# Shaping a minibinder against a DUF192 domain-containing protein

Our target is a DUF192 domain-containing protein, with this sequence: MQVYNLTRRCVLIQQAQLAATFWQRFRGLMGVRTLPDGAGLILVGDKSIHTFFMRFPIDVVYVDEARVVIRTDHRMKPYRIGPFVQAAAYVLEMPAGTIARTGTLPGDRLEFREQPDN

We start from this minibinder: SDENARSIAHAFGVLLAAAKYAEEMGEPPEVAREIYEEFREKRKKYGPSQYSPEILRKVRDIERRLKRLMAR

Predicted starting complex, target first:
């Protein structure tokens, strides 16, 4: 799954994995040693995040049901509980620095694209 | 508010899940200490006057589990 920022006309996440169940969302990136550029995770149906058992900081993007960005958090440290964002329908996790590199801001429109050519 | 109550439920729900996971996986005491520090920060932010009976039970359960894990 690719996440494309329509507003900035750039790829936000090149290869996103989906986490849709409670345990998939709780596990997230726990125990992962590295997260390469272009990799990421979409927490489906979630309004918050935690970083327990993580090994590195991440960037976090909160997205509503219309796939509009409503909040961005840079470099969230391991062993933290993020904010509860009432309007969120998806929470995106990506390498630290991705938000700054792409210029992604609240109000930006995203598209989730399947990648048949990948 | 409703938003505040949801934030409290989320925070302590995640902390309980983390404590249970650390216990089940046999994580070392230093991992339990990391979880405990975030637990302390959330208890500072959300005081007992804001806890439902359900949340109070979770808070007690989290503390008991983490203290046991840290004492190993």
């Amino acid at each position: 799954m690719q996440v494309y920022n329509l507003t900035r006309r750039c790829v936000l996440i090149q290869q996103a994995q989906l986490a849709a169940t409670f345990w998939q969302r709780f596990r997230g990136l726990m125990g992962v040693r590295t997260l390469p550029d272009g990799a990421g995770l979409i927490l489906v149906g979630d309004k918050s995040i935690h970083t327990f058992f993580m090994r590195f900081p991440i960037d976090v993007v909160y997205v509503d049901e219309a796939r509009v960005v409503i909040r961005t958090d840079h470099r969230m440290k391991p062993y933290r509980i993020g904010p509860f964002v009432q309007a969120a329908a998806y929470v995106l996790e990506m390498p630290a620095g991705t938000i700054a590199r792409t210029g992604t801001l609240p109000g930006d429109r995203l598209e989730f694209r399947e990648q048949p050519d990948n | 508010s409703d938003e505040n109550a949801r934030s409290i439920a989320h925070a302590f729900g995640v902390l309980l899940a983390a404590a249970k996971y650390a216990e089940e996986m046999g994580e070392p005491p230093e991992v339990a200490r990391e979880i405990y520090e975030e637990f302390r920060e959330k208890r500072k932010k959300y005081g007992p006057s804001q806890y439902s009976p359900e949340i109070l039970r979770k808070v007690r359960d989290i503390e008991r589990r983490l203290k046991r894990l840290m004492a190993r």

All the structures and binding outcomes we discuss are computed predictions, not measurements.

## Alanine 18 to tryptophan, tyrosine 21 to methionine, glutamate 38 to phenylalanine

We begin with three substitutions. On the binder's first helix, Ala18 touches target Phe52 and Phe53, and Tyr21 touches target Met30 and Phe53. On its second, Glu38 meets target Phe52, Arg80 and Ile81, hydrogen-bonding to the Ile81 backbone.

The predicted interaction suffers badly, and the starting design remains our incumbent, the best so far. No reliable pose emerges. Crowding by tryptophan and loss of the hydrogen bond are both plausible causes.

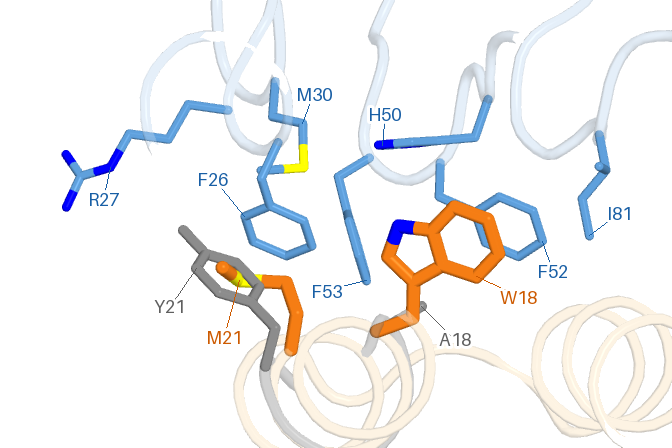
Alanine 18 to tryptophan and tyrosine 21 to methionine, old side chains gray and new orange, with target residues including Met30, Phe52 and Phe53 in blue. Here and below, any dashes link polar atoms that lie close in one sampled model; only those that persist from model to model count as bonds in the text.

## Alanine 17 to methionine

Next, methionine replaces the first helix's Ala17, which touches only target Phe26.

When we examine predicted binding, the result is a large gain, and this variant becomes the incumbent. Met17 keeps that contact and also reaches target Phe22. Its long, flexible side chain probably covers aromatic surface that alanine leaves exposed.

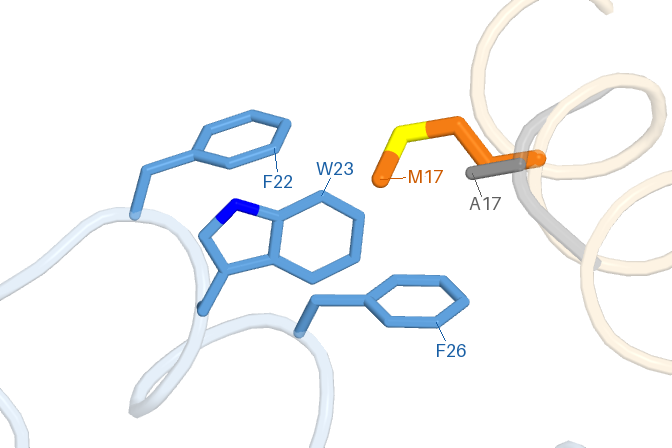
Alanine 17 to methionine, beside target Phe22, Trp23 and Phe26.

## Valine 14 to aspartate, leucine 15 to tyrosine, isoleucine 35 to threonine

Now three aliphatic binder residues change together. Val14 rests against target His50 and Phe52, Leu15 against target Phe52 and Ile81, and Ile35 against target Phe52, Phe53 and Tyr79.

Judged against the incumbent, this variant's predicted hold is far looser. We have no dependable pose, but adding charge and polarity around target Phe52 probably disrupts hydrophobic packing.

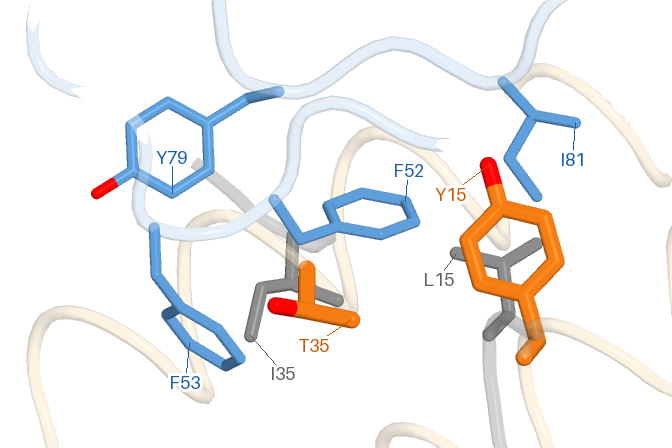
Isoleucine 35 to threonine and leucine 15 to tyrosine, with target Phe52, Phe53, Tyr79 and Ile81.

## Valine 31 to leucine

On the binder's second helix, Val31 touches target Phe53 and Tyr79. Leucine adds one carbon.

As a result, predicted affinity decreases, and we keep valine. Leu31 retains target Tyr79 but loses Phe53, suggesting that its shape fits this spot less well.

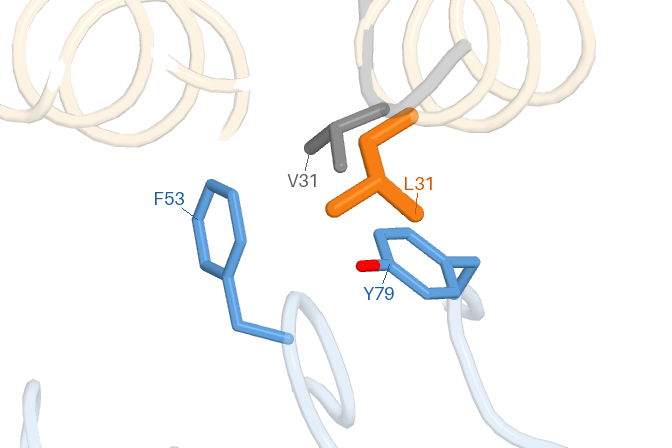
Valine 31 to leucine, near target Phe53 and Tyr79.

## Serine 7 to alanine, valine 31 to histidine

That same valine now becomes histidine, while alanine replaces the first helix's Ser7, which only grazes target Phe84.

Carrying both, the binder is predicted to interact more strongly than the incumbent, so both go forward. Ala7 settles against target Phe84. His31 gives up target Phe53 but hydrogen-bonds to Tyr79, and the binder's loop residue Glu27 picks up Phe53. Either substitution could account for the gain.

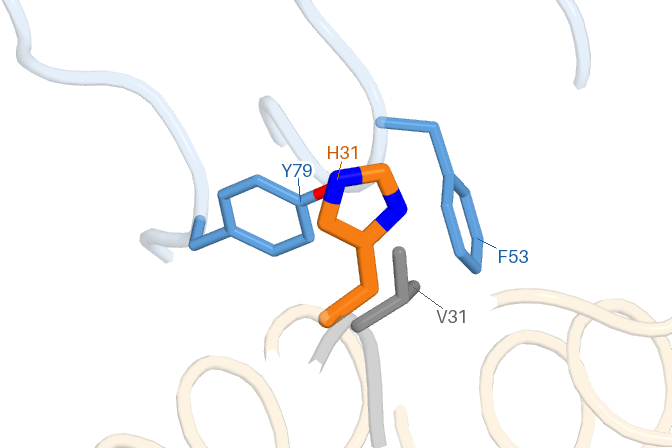
Valine 31 to histidine, near target Phe53 and Tyr79.

## Histidine 31 to isoleucine, glutamate 34 to tyrosine

Both of these binder residues lie against target Tyr79, with His31 supplying a hydrogen bond.

The predicted interaction is essentially unaffected, and the incumbent stays. Ile31 and Tyr34 both touch target Tyr79, and Ile31 gains target Phe53 as binder Glu27 loses it. Packing may be compensating for the missing hydrogen bond.

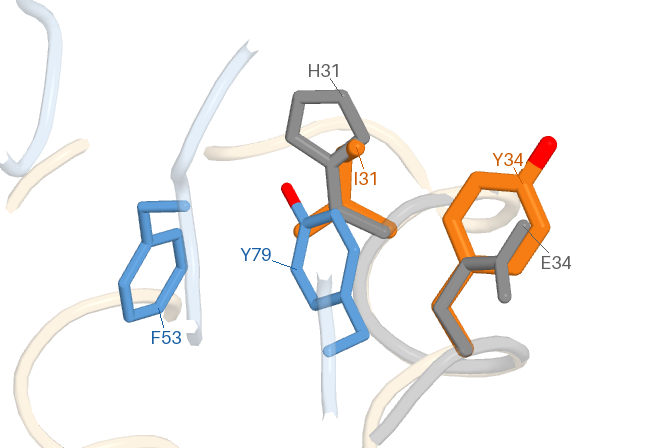
Histidine 31 to isoleucine and glutamate 34 to tyrosine, with target Phe53 and Tyr79.

## Alanine 7 to leucine, valine 14 to serine, histidine 31 to aspartate

Here we alter three patches: Ala7 on target Phe84, Val14 on target His50 and Phe52, and His31 on target Tyr79.

We look at predicted binding and find a large loss relative to the incumbent. Without a trustworthy pose, we can only speculate that leucine is too bulky, serine too small, or aspartate poorly suited to aromatic neighbours.

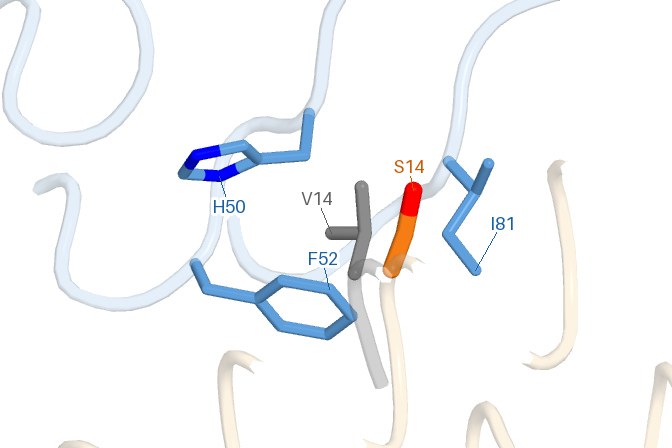
Valine 14 to serine, with target His50, Phe52 and Ile81.

## Alanine 18 to glycine

Glycine removes the methyl group that binder Ala18 places against target Phe52 and Phe53.

Against the incumbent, the modelled hold is looser. Gly18 only brushes target Phe26, Phe52 and Phe53, although binder Lys42 gains a hydrogen bond to the target's Ile81 backbone. The methyl probably fills useful space, and glycine may also destabilize the helix.

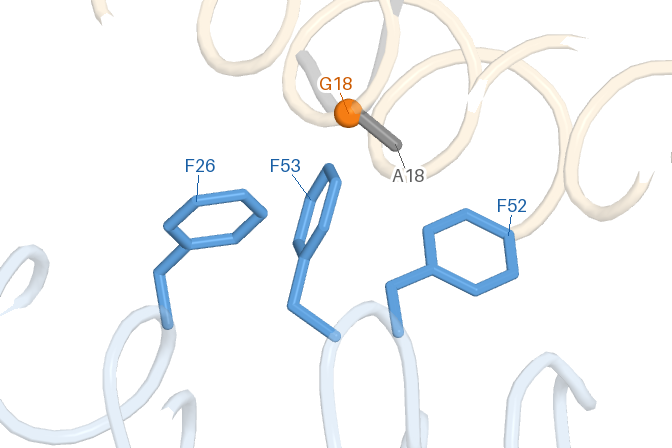
Alanine 18 to glycine, among target Phe26, Phe52 and Phe53.

## Glutamate 3 to glutamine, alanine 18 to methionine

Now that alanine, facing the same two rings, becomes methionine. Glutamine replaces binder Glu3, which touches target Gln86.

With these substitutions, predicted affinity drops sharply. Met18 contacts target Phe26, His50, Phe52 and Phe53, but binder Ala22 loses Phe53, and Gln3 only skims target Phe84 and Gln86. Methionine may wedge the surfaces apart, though its effect is not isolated.

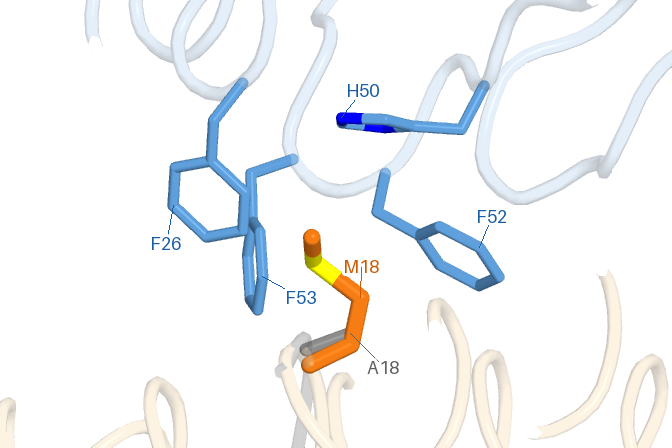
Alanine 18 to methionine, among target Phe26, His50, Phe52 and Phe53.

## Alanine 11 to valine, glutamate 27 to alanine, glutamine 50 to leucine

Binder Ala11 hardly reaches target Ile81. In the binder's loops, Glu27 touches target Phe53, while Gln50 has no lasting target contact.

With all three replaced, the binder forms a weaker predicted interaction than the incumbent. Val11 meets target Ile81, and binder Lys42 hydrogen-bonds to that residue's backbone. However, Ala27 and Leu50 make no stable contact, and binder Glu3 loses target Gln86. The lost contacts may outweigh the new ones.

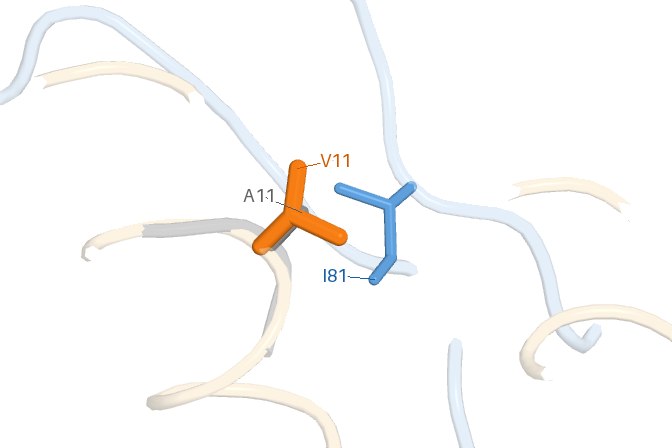
Alanine 11 to valine, beside target Ile81.

## Glutamate 3 to proline, histidine 31 to glutamate

We return to binder Glu3, on target Gln86, and His31, hydrogen-bonded to target Tyr79.

The computed interaction suffers greatly. Neither new residue keeps a hold on the target, binder His10 loses target Phe84, and binder Glu27 loses target Phe53. Proline may disturb the helix, or glutamate may be unwelcome beside the aromatic rings.

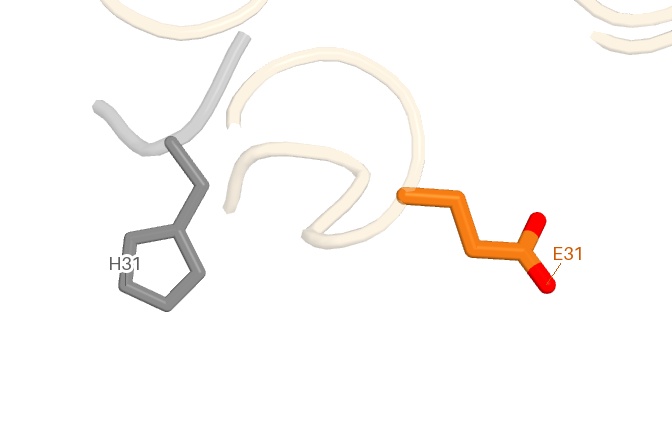
Histidine 31 to glutamate, with the old binder laid onto the new pose and no target residue near enough to draw.

## Valine 14 to threonine, histidine 31 to arginine

Threonine brings a hydroxyl to where binder Val14 meets target His50 and Phe52. Arginine replaces His31 beside target Tyr79.

For predicted binding, the result is a loss relative to the incumbent. Thr14 keeps valine's partners and adds target Ile81, while Arg31 touches Tyr79 without the hydrogen bond. This variant alone cannot tell us which substitution is responsible.

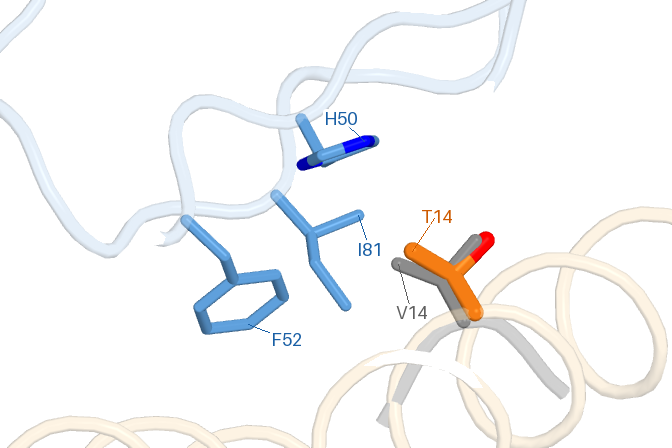
Valine 14 to threonine, with target His50, Phe52 and Ile81.

## Valine 14 to threonine, glutamate 34 to leucine, lysine 42 to leucine

Threonine again replaces Val14 at target His50 and Phe52. This time, leucines replace the second helix's Glu34, on target Tyr79, and Lys42, on target Ile81.

Judged against the incumbent, the predicted hold is firmer, and we carry all three forward. Thr14 again adds target Ile81, binder Glu38 loses its packing there, and both leucines keep their predecessors' partners. Those largely nonpolar partners plausibly prefer leucine to a charged residue. Arginine now looks the likelier cause of the previous loss.

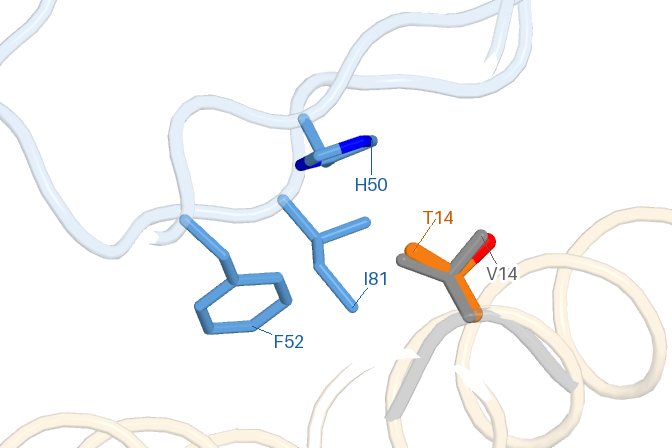
Valine 14 to threonine in this variant, with target His50, Phe52 and Ile81.

## Alanine 7 to threonine, leucine 15 to isoleucine, alanine 22 to valine

Three beta-branched residues enter the first helix, where Ala7 touches target Phe84, Leu15 touches target Phe52 and Ile81, and Ala22 touches target Phe53.

As a result, expected affinity decreases. Ile15 and Val22 keep those partners, but Thr7 merely grazes Phe84. Binder Tyr21, Glu27 and Leu42 lose target Phe26, Phe53 and Ile81, respectively. Branching near the backbone may strain the helix or shift its seating.

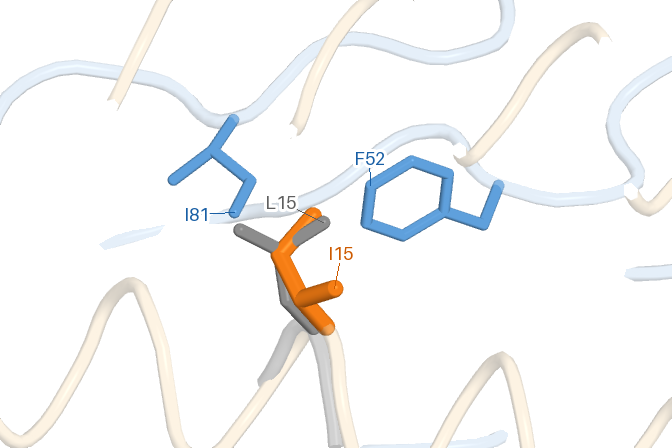
Leucine 15 to isoleucine, beside target Phe52 and Ile81.

## Threonine 14 to phenylalanine, leucine 34 to methionine

An aromatic ring replaces binder Thr14, which touches target His50, Phe52 and Ile81. Methionine replaces Leu34 on target Tyr79.

Carrying these, the binder roughly matches the incumbent in predicted strength, so the incumbent stays. Met34 keeps Tyr79, Phe14 trades target Phe52 for Ser48 and Ile49, and binder Glu38 regains packing against Ile81. Meanwhile, binder His10 loses target Ser48, hydrogen bond included, and binder Tyr21 loses target Phe26. The exchanges appear to cancel.

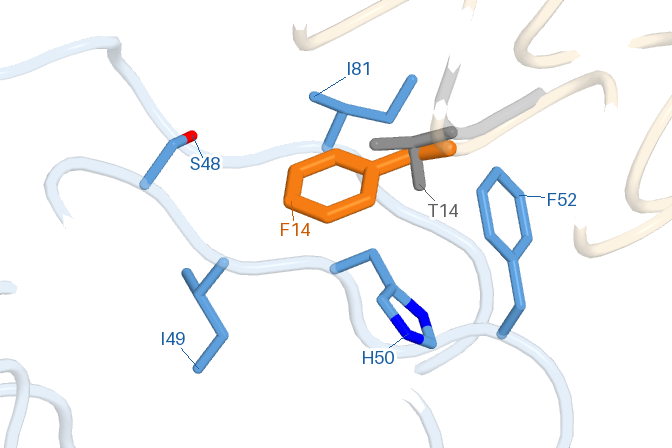
Threonine 14 to phenylalanine, with target Ser48, Ile49, His50, Phe52 and Ile81.

## Glutamate 3 to histidine, glutamate 27 to leucine

Two binder glutamates change here: Glu3, touching target Gln86, and Glu27, touching target Phe53.

The predicted interaction is about the same, and neither substitution is kept. His3 meets target Phe84 and hydrogen-bonds to Gln86, while Leu27 retains Phe53. Binder His31 regains its hydrogen bond to target Tyr79, and binder Tyr21 loses target Phe26. The contacts do not clearly explain why the added bonds bring no gain.

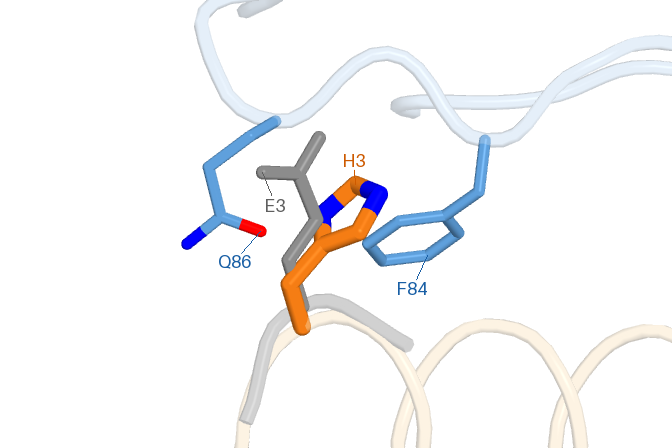
Glutamate 3 to histidine, near target Phe84 and Gln86.

## What this target wants from a binder

Our best design, predicted to bind far better than the start, carries Ala7, Thr14, Met17, His31, Leu34 and Leu42: SDENARAIAHAFGTLLMAAKYAEEMGEPPEHARLIYEEFRELRKKYGPSQYSPEILRKVRDIERRLKRLMAR

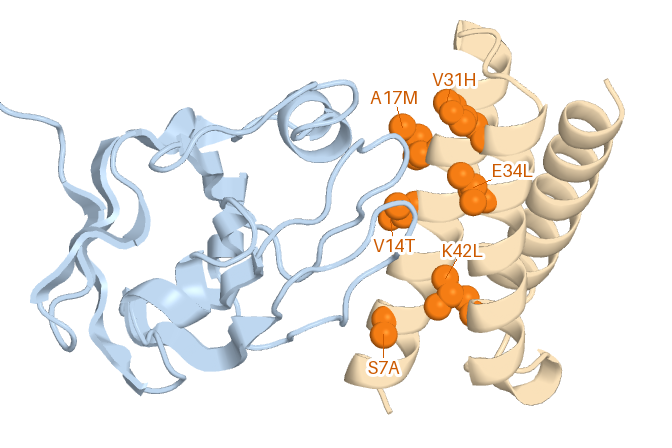
The final complex, with the target pale blue, the binder pale orange, and side chains that differ from the start as orange spheres.

The predictions favor a closely fitted, largely hydrophobic face on two helices. The clearest preference is for methionine over alanine at binder position 17, which in the final model reaches target Phe22, Trp23 and Phe26. Binder Leu15, Ala18, Tyr21, Ala22 and Ile35 cover the target's Phe52 and Phe53 patch. Position 18 favors alanine: glycine does worse, and both variants with bulk there do far worse, albeit alongside other substitutions.

Around that centre, binder Thr14, Leu34 and Leu42 are favored as a group, as are Ala7 and His31, together covering target His50, Tyr79, Ile81 and Phe84. Binder His10 and Glu38 supply hydrogen bonds to target Ser48 and the Ile81 backbone.

The predictions argue against leucine at binder position 31. More tentatively, since these come in combinations, they discourage charge at 31, aspartate or serine at 14, more polar residues at 15 and 35, and beta-branching across 7, 15 and 22. They favor filling open hydrophobic surface while leaving neighbouring contacts in place.